The starting design was a 118-residue nanobody (VHH) directed at a CENP-V/GFA domain-containing protein from Chaetothyriales. All structures and binding outcomes described here were predicted by a model, not measured.

Target sequence: MPSGSCFCGNIKVEYTGDPAMTALCHCADCRKISGGLYSYNIVVPSSNFTVSDGTPKEISKTADSGKTIINGFCPECGTTLYRYGDSFGGKDGMRIIKAGILDDVGVINSNKPGVELFAPERVKWVASVDGAAQKEAM

Starting nanobody: EVQLVESGGGLVQAGGSLRLSCAASGSTDFSLLQRWYRQAPGKQRELVASITSGGSTEYVDSVKGRFTISRDNAENTLYLQMNSLKPEDTAVYYCWDLILDEDGDEYWGQGTQVTVSS

Backbone model:
């Protein structure tokens, strides 16, 4: 059962089953949320995702389309752990795990991204992932 | 635009079986999660079964062991095999598909009526 934690360790999450999708996202919001050049995402149904310790804080953003995006993060250290929102079936749909938080790098190595979202926004000196589908947007 | 069309509903006696189909048309390259919902008269729509793109399944307790969700990726079709049907299974059944695309992510079929007589 793959698990991860925030930087300070107060919040722990787990997921079960094979991911529905593994993705890099190159959009500006993902760069801001991660503090890196993209986000690395493992997407699972909400029923397969559990906050196993601690209480994350959630913050919402409304996109220009009117769709709501919610990020779950640790209020003590700021680590973003997961996202959900209207574009992913809402609260009862999917959880988008910011999978760099997973504790076992073996899980990360086994879940090479199958798709890169917002590929035209990739930072010019970052190479694409071999074999991943390249999408212009989401 | 993706369109979902259910078929296979009808009238059946208690203890009988039906197989529902949901054919998808349009671009479905990034289907993440598929579900069957049902709505009985005077009740809210409820989840019946779900299947991920990776094949993981989940069922509401009232249908476990009687219903099976499955998918044929080559035909782009979702199924619900319903066995040992009971009058309380009477509802309009809807297929649902969460497809990551630019037009929208949730798609619903128009529903197919299942009526189970005692």
């Amino acid at each position: 059962m793959p698990s991860g934690s925030c930087f300070c360790g107060n919040i722990k999450v787990e997921y079960t089953g094979d991911p529905a999708m593994t993705a890099l996202c190159h959009c500006a919001d993902c760069r801001k949320i991660s503090g890196g050049l993209y986000s690395y995402n493992i997407v699972v149904p909400s029923s397969n995702f559990t906050v196993s310790d601690g209480t994350p804080k959630e913050i919402s953003k409304t996109a220009d389309s009117g769709k709501t995006i919610i990020n779950g993060f640790c209020p003590e250290c700021g680590t973003t752990l997961y996202r959900y929102g209207d574009s992913f079936g809402g609260k009862d749909g999917m959880r988008i795990i910011k999978a760099g938080i997973l504790d076992d790098v073996g899980v990360i190595n086994s879940n090479k991204p199958g798709v890169e979202l917002f590929a035209p926004e990739r930072v010019k000196w970052v190479a694409s992932v071999d074999g991943a589908a390249q999408k212009e947007a989401m | 635009e993706v369109q979902l069309v259910e078929s296979g509903g009808g009238l059946v006696q208690a203890g009988g079986s039906l197989r529902l189909s949901c054919a998808a048309s349009g671009s479905t390259d990034f289907s993440l999660l598929q579900r069957w919902y049902r709505q009985a008269p005077g009740k809210q729509r409820e989840l019946v079964a779900s299947i991920t793109s990776g094949g993981s399944t989940e069922y509401v307790d009232s249908v476990k062991g009687r219903f099976t969700i499955s998918r044929d990726n080559a035909e782009n079709t979702l199924y619900l095999q319903m066995n040992s049907l009971k009058p309380e299974d009477t509802a309009v059944y809807y297929c649902w598909d969460l497809i990551l695309d630019e037009d929208g992510d949730e798609y619903w079929g128009q529903g197919t009526q299942v009526t189970v007589s005692s």

Residues are numbered sequentially along each chain, with no antibody numbering scheme. The binder's L32 and L33 in CDR1 and L98 and L100 in CDR3 covered a hydrophobic patch formed by the target's M21, F88 and M94. Also in CDR1, F30 lay against target V115 and K135, and R35 hydrogen-bonded to the backbone of target D92. In CDR2, T52 rested on target P45, while S53 and E58 hydrogen-bonded to the target's A20 backbone and S47, respectively. D105 in CDR3 formed a salt bridge with target K67.

## Step 1: L98->F

With L98->F, the binder was predicted to rank below the starting design. The leucine had touched target F88, G89 and M94, and the phenylalanine kept only F88 and G89. A large, rigid ring may have fitted poorly against this loop, despite being hydrophobic. The mutation was dropped.

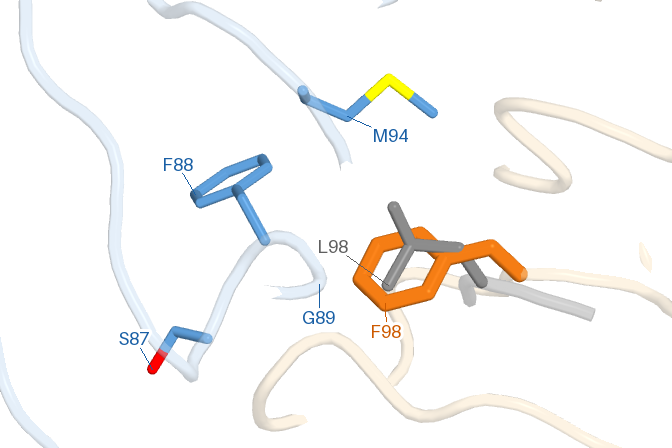
L98->F beside target F88, G89 and M94, with the old side chain in gray, the new one in orange and target residues in blue. Only one of the repeated predictions is pictured each time, with dashes for its possible hydrogen bonds; the description keeps to bonds found in a majority of the models.

## Step 2: L32->V + L100->F

When L32->V + L100->F was introduced, predicted binding weakened. Both positions lost target F88: V32 picked up A20, while F100 also left M138 and reached V43 and I96. The whole binder shifted, gaining contacts through F30 and E102 but breaking the salt bridge from D105 to target K67. The new contacts apparently did not repay the losses, though neither mutation could be blamed alone. Both were discarded.

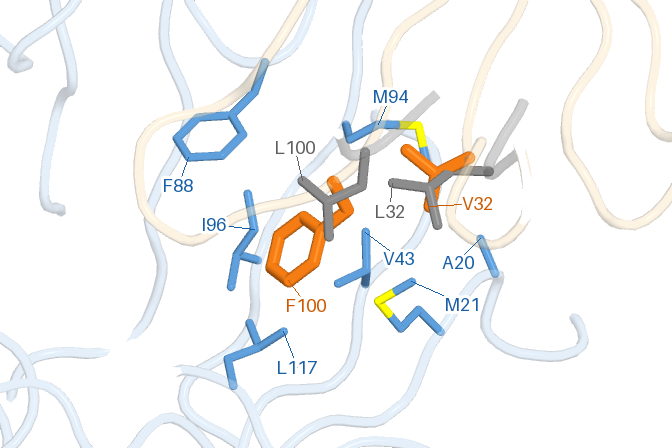
L32->V + L100->F among target A20, M21, V43, F88, M94, I96 and L117.

## Step 3: G54->T

For G54->T, computed binding was higher. This CDR2 glycine had only grazed target D18, whereas threonine hydrogen-bonded to the backbone of D18 and P19. Elsewhere, binder L32 lost target M94. A small branched side chain may have helped by steadying CDR2 beside the target loop, with or without help from those bonds. This became the running best.

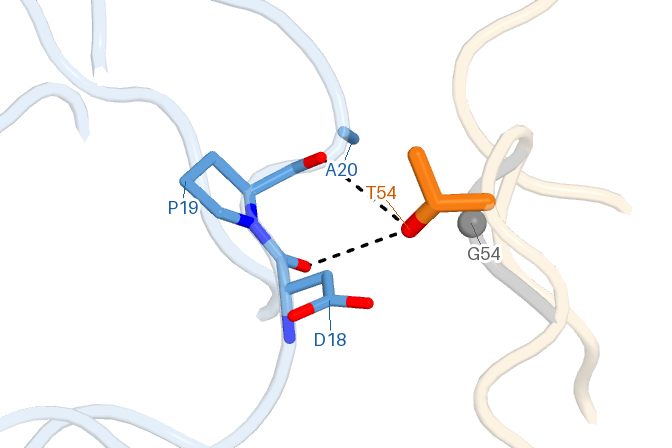
G54->T next to target D18, P19 and A20.

## Step 4: L98->V

Consider L98->V. Relative to the running best, it lowered the predicted affinity. The shorter valine kept target F88 but no longer reached G89 or M94, and binder F30 lost target V115. Binder L33 gained target P45 and binder E106 gained G89, which in this setting seemed too little compensation. Leucine stayed.

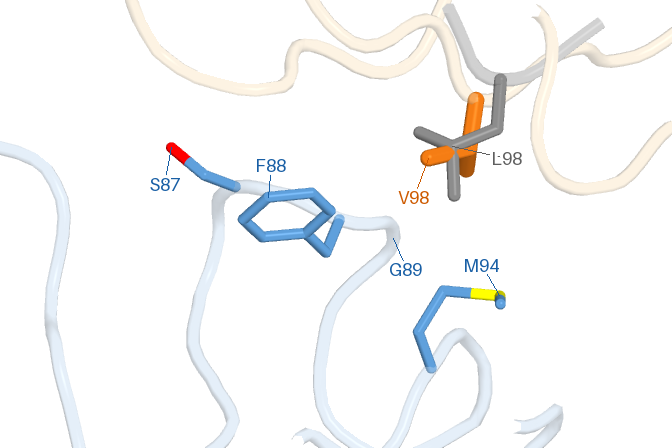
L98->V near target F88, G89 and M94.

## Step 5: G104->Y

In the model, G104->Y appeared to compromise binding. The CDR3 glycine had only brushed target K67 and S87, while tyrosine lay against S87 and F88. Binder L32 gained target A20, but F30 came away from target V115 and K135. The bulky ring may have been awkward to accommodate, although the contacts gave no clear cause. The running best was unchanged.

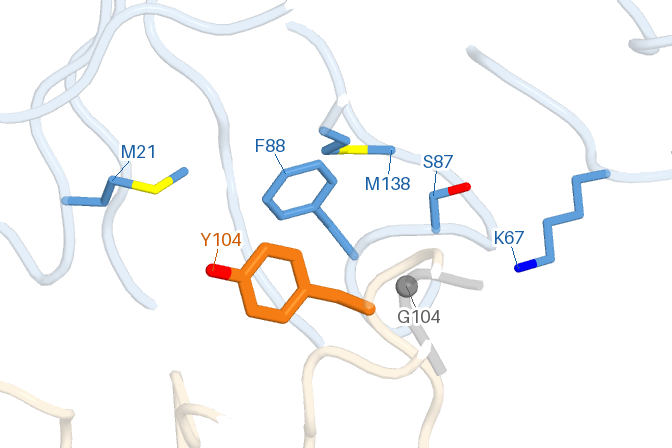
G104->Y beside target K67, S87 and F88.

## Step 6: L100->P

By the model's reckoning, the L100->P variant was a weaker binder than the running best. Leucine had spanned target M21, F88 and M138, but proline touched only F88, and binder F30 lost target V115. Proline's short reach probably left part of the hydrophobic patch uncovered, and its ring may also have constrained CDR3. It was not kept.

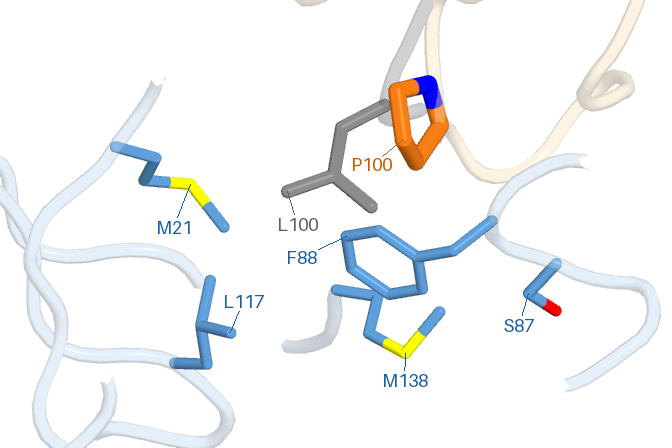
L100->P with target M21, F88 and M138.

## Step 7: R35->K

With R35->K, the binder likely ranked below the running best in predicted binding. Lysine kept the hydrogen bond to the backbone of target D92, and binder L32 and L33 even gained target M94 and G93, respectively. The contacts therefore did not explain the decline. Arginine's broad, flat tip may simply offer a backbone carbonyl better geometry, and R35 was retained.

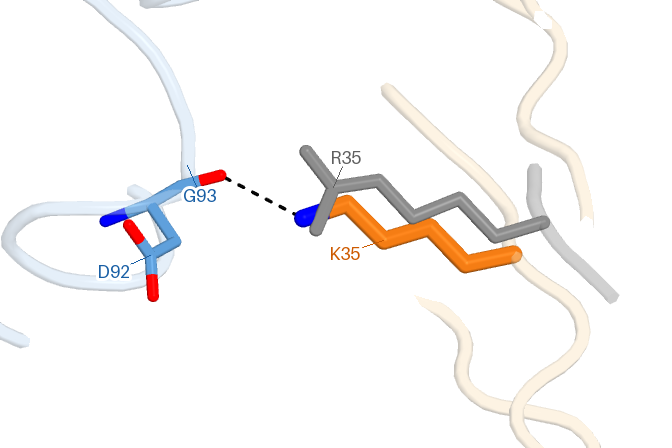
R35->K facing target D92 and G93.

## Step 8: L98->D

When L98->D was introduced into the running best, predicted binding was greatly weakened. The model could no longer place the binder reliably, so no new contacts could be read. Leucine had sat against target F88, G89 and M94, where a carboxylate would probably have to shed water without finding a compensating charge. The mutation was rejected.

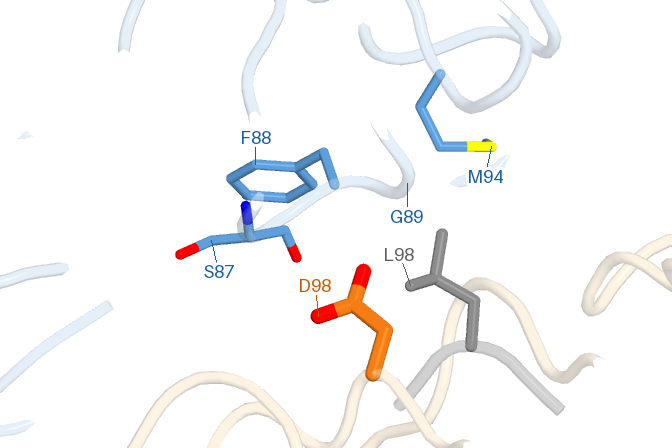
L98->D at the site of target F88, G89 and M94.

## Step 9: F30->V + R35->D

For F30->V + R35->D, computed binding was far lower, and no trustworthy binding arrangement emerged. F30 had lain against target V115, A133 and K135, while R35 had bonded to the D92 backbone. Aspartate cannot donate that hydrogen bond and would bring negative charge near an acidic residue. That was a plausible cause, but shrinking F30 could also have contributed. Neither mutation was carried forward.

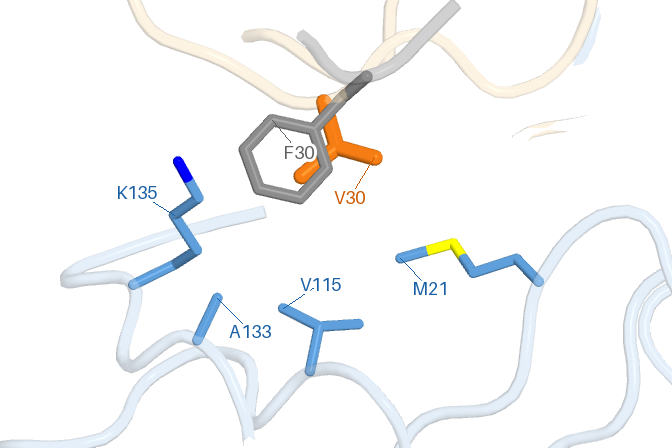
F30->V near target V115, A133 and K135.

## Step 10: S53->N

Consider S53->N. The predicted affinity was neither clearly raised nor lowered. Like serine, asparagine hydrogen-bonded to the backbone of target A20, and it also rested against that residue. Either small polar side chain seemed able to serve this CDR2 position. Serine remained.

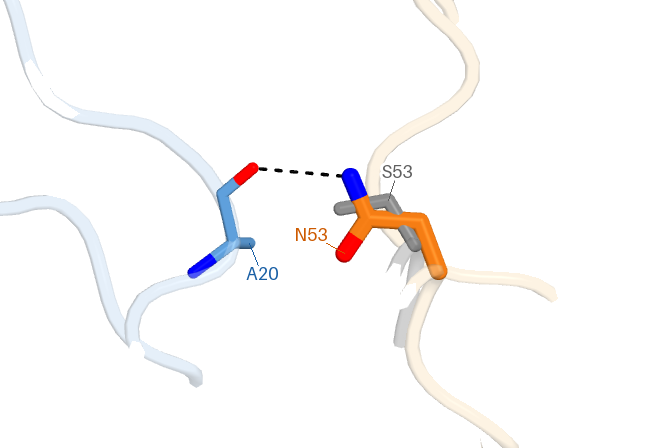
S53->N beside target A20.

## Step 11: L33->Y + G104->A

In the model, L33->Y + G104->A appeared to boost binding. Y33 kept leucine's contact with target M94 and extended to P45. Where glycine had made little contact, A104 nestled against target F88 and formed a backbone-to-backbone hydrogen bond with it. Binder D103 gained a salt bridge to target K67 and a hydrogen bond to S87, while F30 lost target V115 and K135.

The ring at 33 may have covered more hydrophobic surface, and alanine may have let CDR3 approach more closely than tyrosine had. Their contributions could not be separated, and both entered the running best.

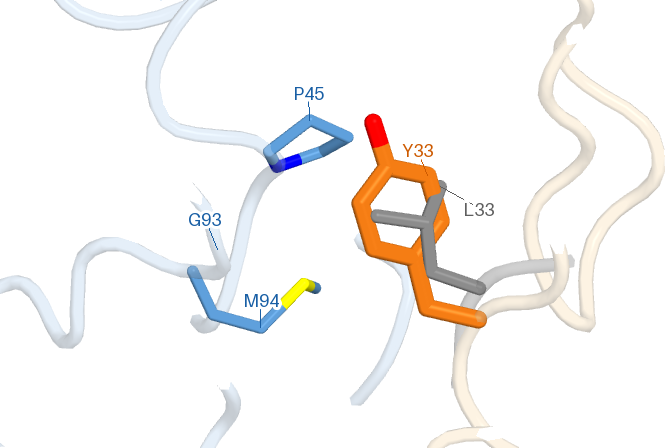
L33->Y with target P45, G93 and M94.

## Step 12: L98->V

By the model's reckoning, L98->V now gave a stronger binder than the running best, reversing the result of step 4. Valine again kept target F88 and gave up G89 and M94. This time binder W96 joined E106 against G89, although D103 lost its salt bridge and hydrogen bond.

With Y33 and A104 present, a smaller residue may have let its neighbors close around the target loop. A mutation that fails in one background can be worth retesting once its surroundings change. V98 was kept.

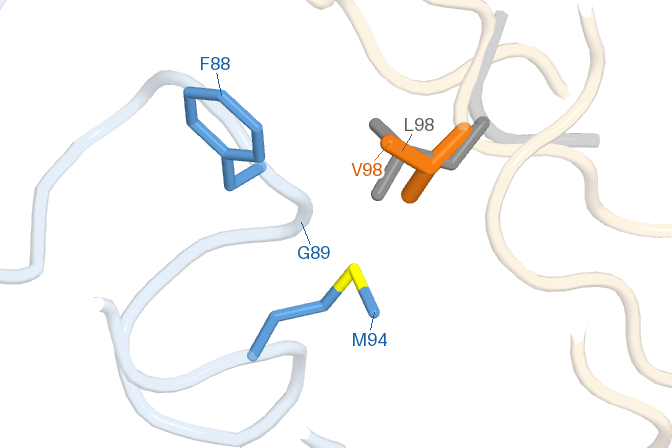
L98->V beside target F88, G89 and M94.

## Step 13: T52->R

With T52->R, the binder was predicted to rank far below the running best, and its position on the target became uncertain. Threonine had rested on target P45. A long, charged side chain probably could not fit this close, largely nonpolar spot, even with target D18 nearby. The mutation was dropped.

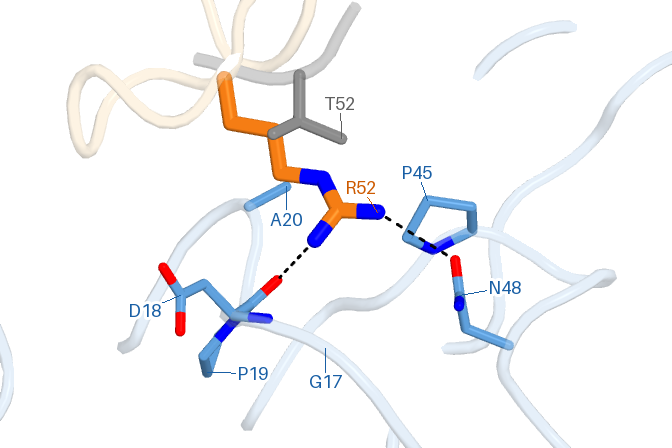
T52->R in the vicinity of target D18, A20, P45 and N48.

## Step 14: T52->I

When T52->I was introduced, predicted binding was left essentially unchanged. Isoleucine kept target P45 and added D18 and A20. It branches close to the backbone as threonine does, which may explain why it was tolerated, but the wider contact brought no clear gain. Threonine stayed.

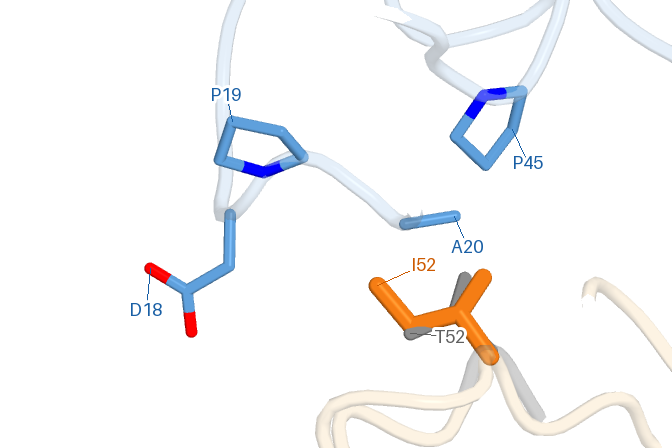
T52->I against target D18, A20 and P45.

## Step 15: T54->V

For T54->V, computed binding held steady. Threonine had hydrogen-bonded to the backbone of target P19 and touched A20, whereas valine only skimmed D18, P19 and A20. Since the two residues have nearly the same shape, the benefit in step 3 may have owed more to replacing glycine than to hydrogen bonding. T54 was retained.

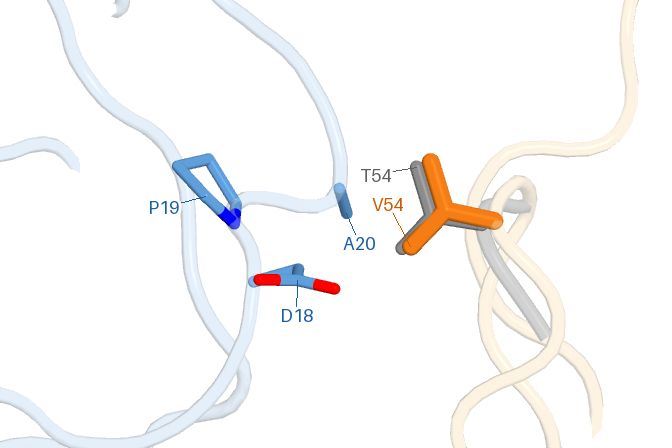
T54->V next to target D18, P19 and A20.

## What the predictions favor

The best design overall came from step 12 and carried L33->Y + G54->T + L98->V + G104->A. It was predicted to bind far better than the starting design, with a confidently modelled interface.

Final nanobody: EVQLVESGGGLVQAGGSLRLSCAASGSTDFSLYQRWYRQAPGKQRELVASITSTGSTEYVDSVKGRFTISRDNAENTLYLQMNSLKPEDTAVYYCWDVILDEDADEYWGQGTQVTVSS

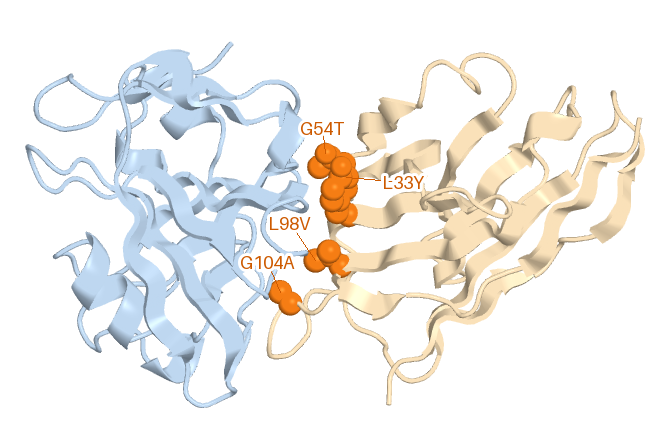
The final complex, with the target in pale blue, the binder in pale orange and the side chains that differ from the start as orange spheres.

The predictions favor hydrophobic cover for the target's M21, F88, P45 and M94. Binder L32 and L100 spanned M21 and F88, while Y33 bridged P45 and M94. Position 98 suited an aliphatic residue, with valine preferred once Y33 and A104 were in place. Alanine at 104, tested only alongside Y33, lay close enough to bond with the F88 backbone.

Around this core, the predictions favor binder R35 for the target's D92 backbone, and the best design kept D105 paired with target K67. CDR2 suited modest side chains: threonine or isoleucine at 52, serine or asparagine at 53, and threonine or valine at 54.

They disfavor aspartate at 98 and arginine at 52 most sharply, along with the pairing of V30 and D35. Large rings at 98 or 104, proline at 100, lysine at 35 and the pairing of V32 and F100 are also best avoided. Against this target, fit and context appeared to matter more than simply adding contacts.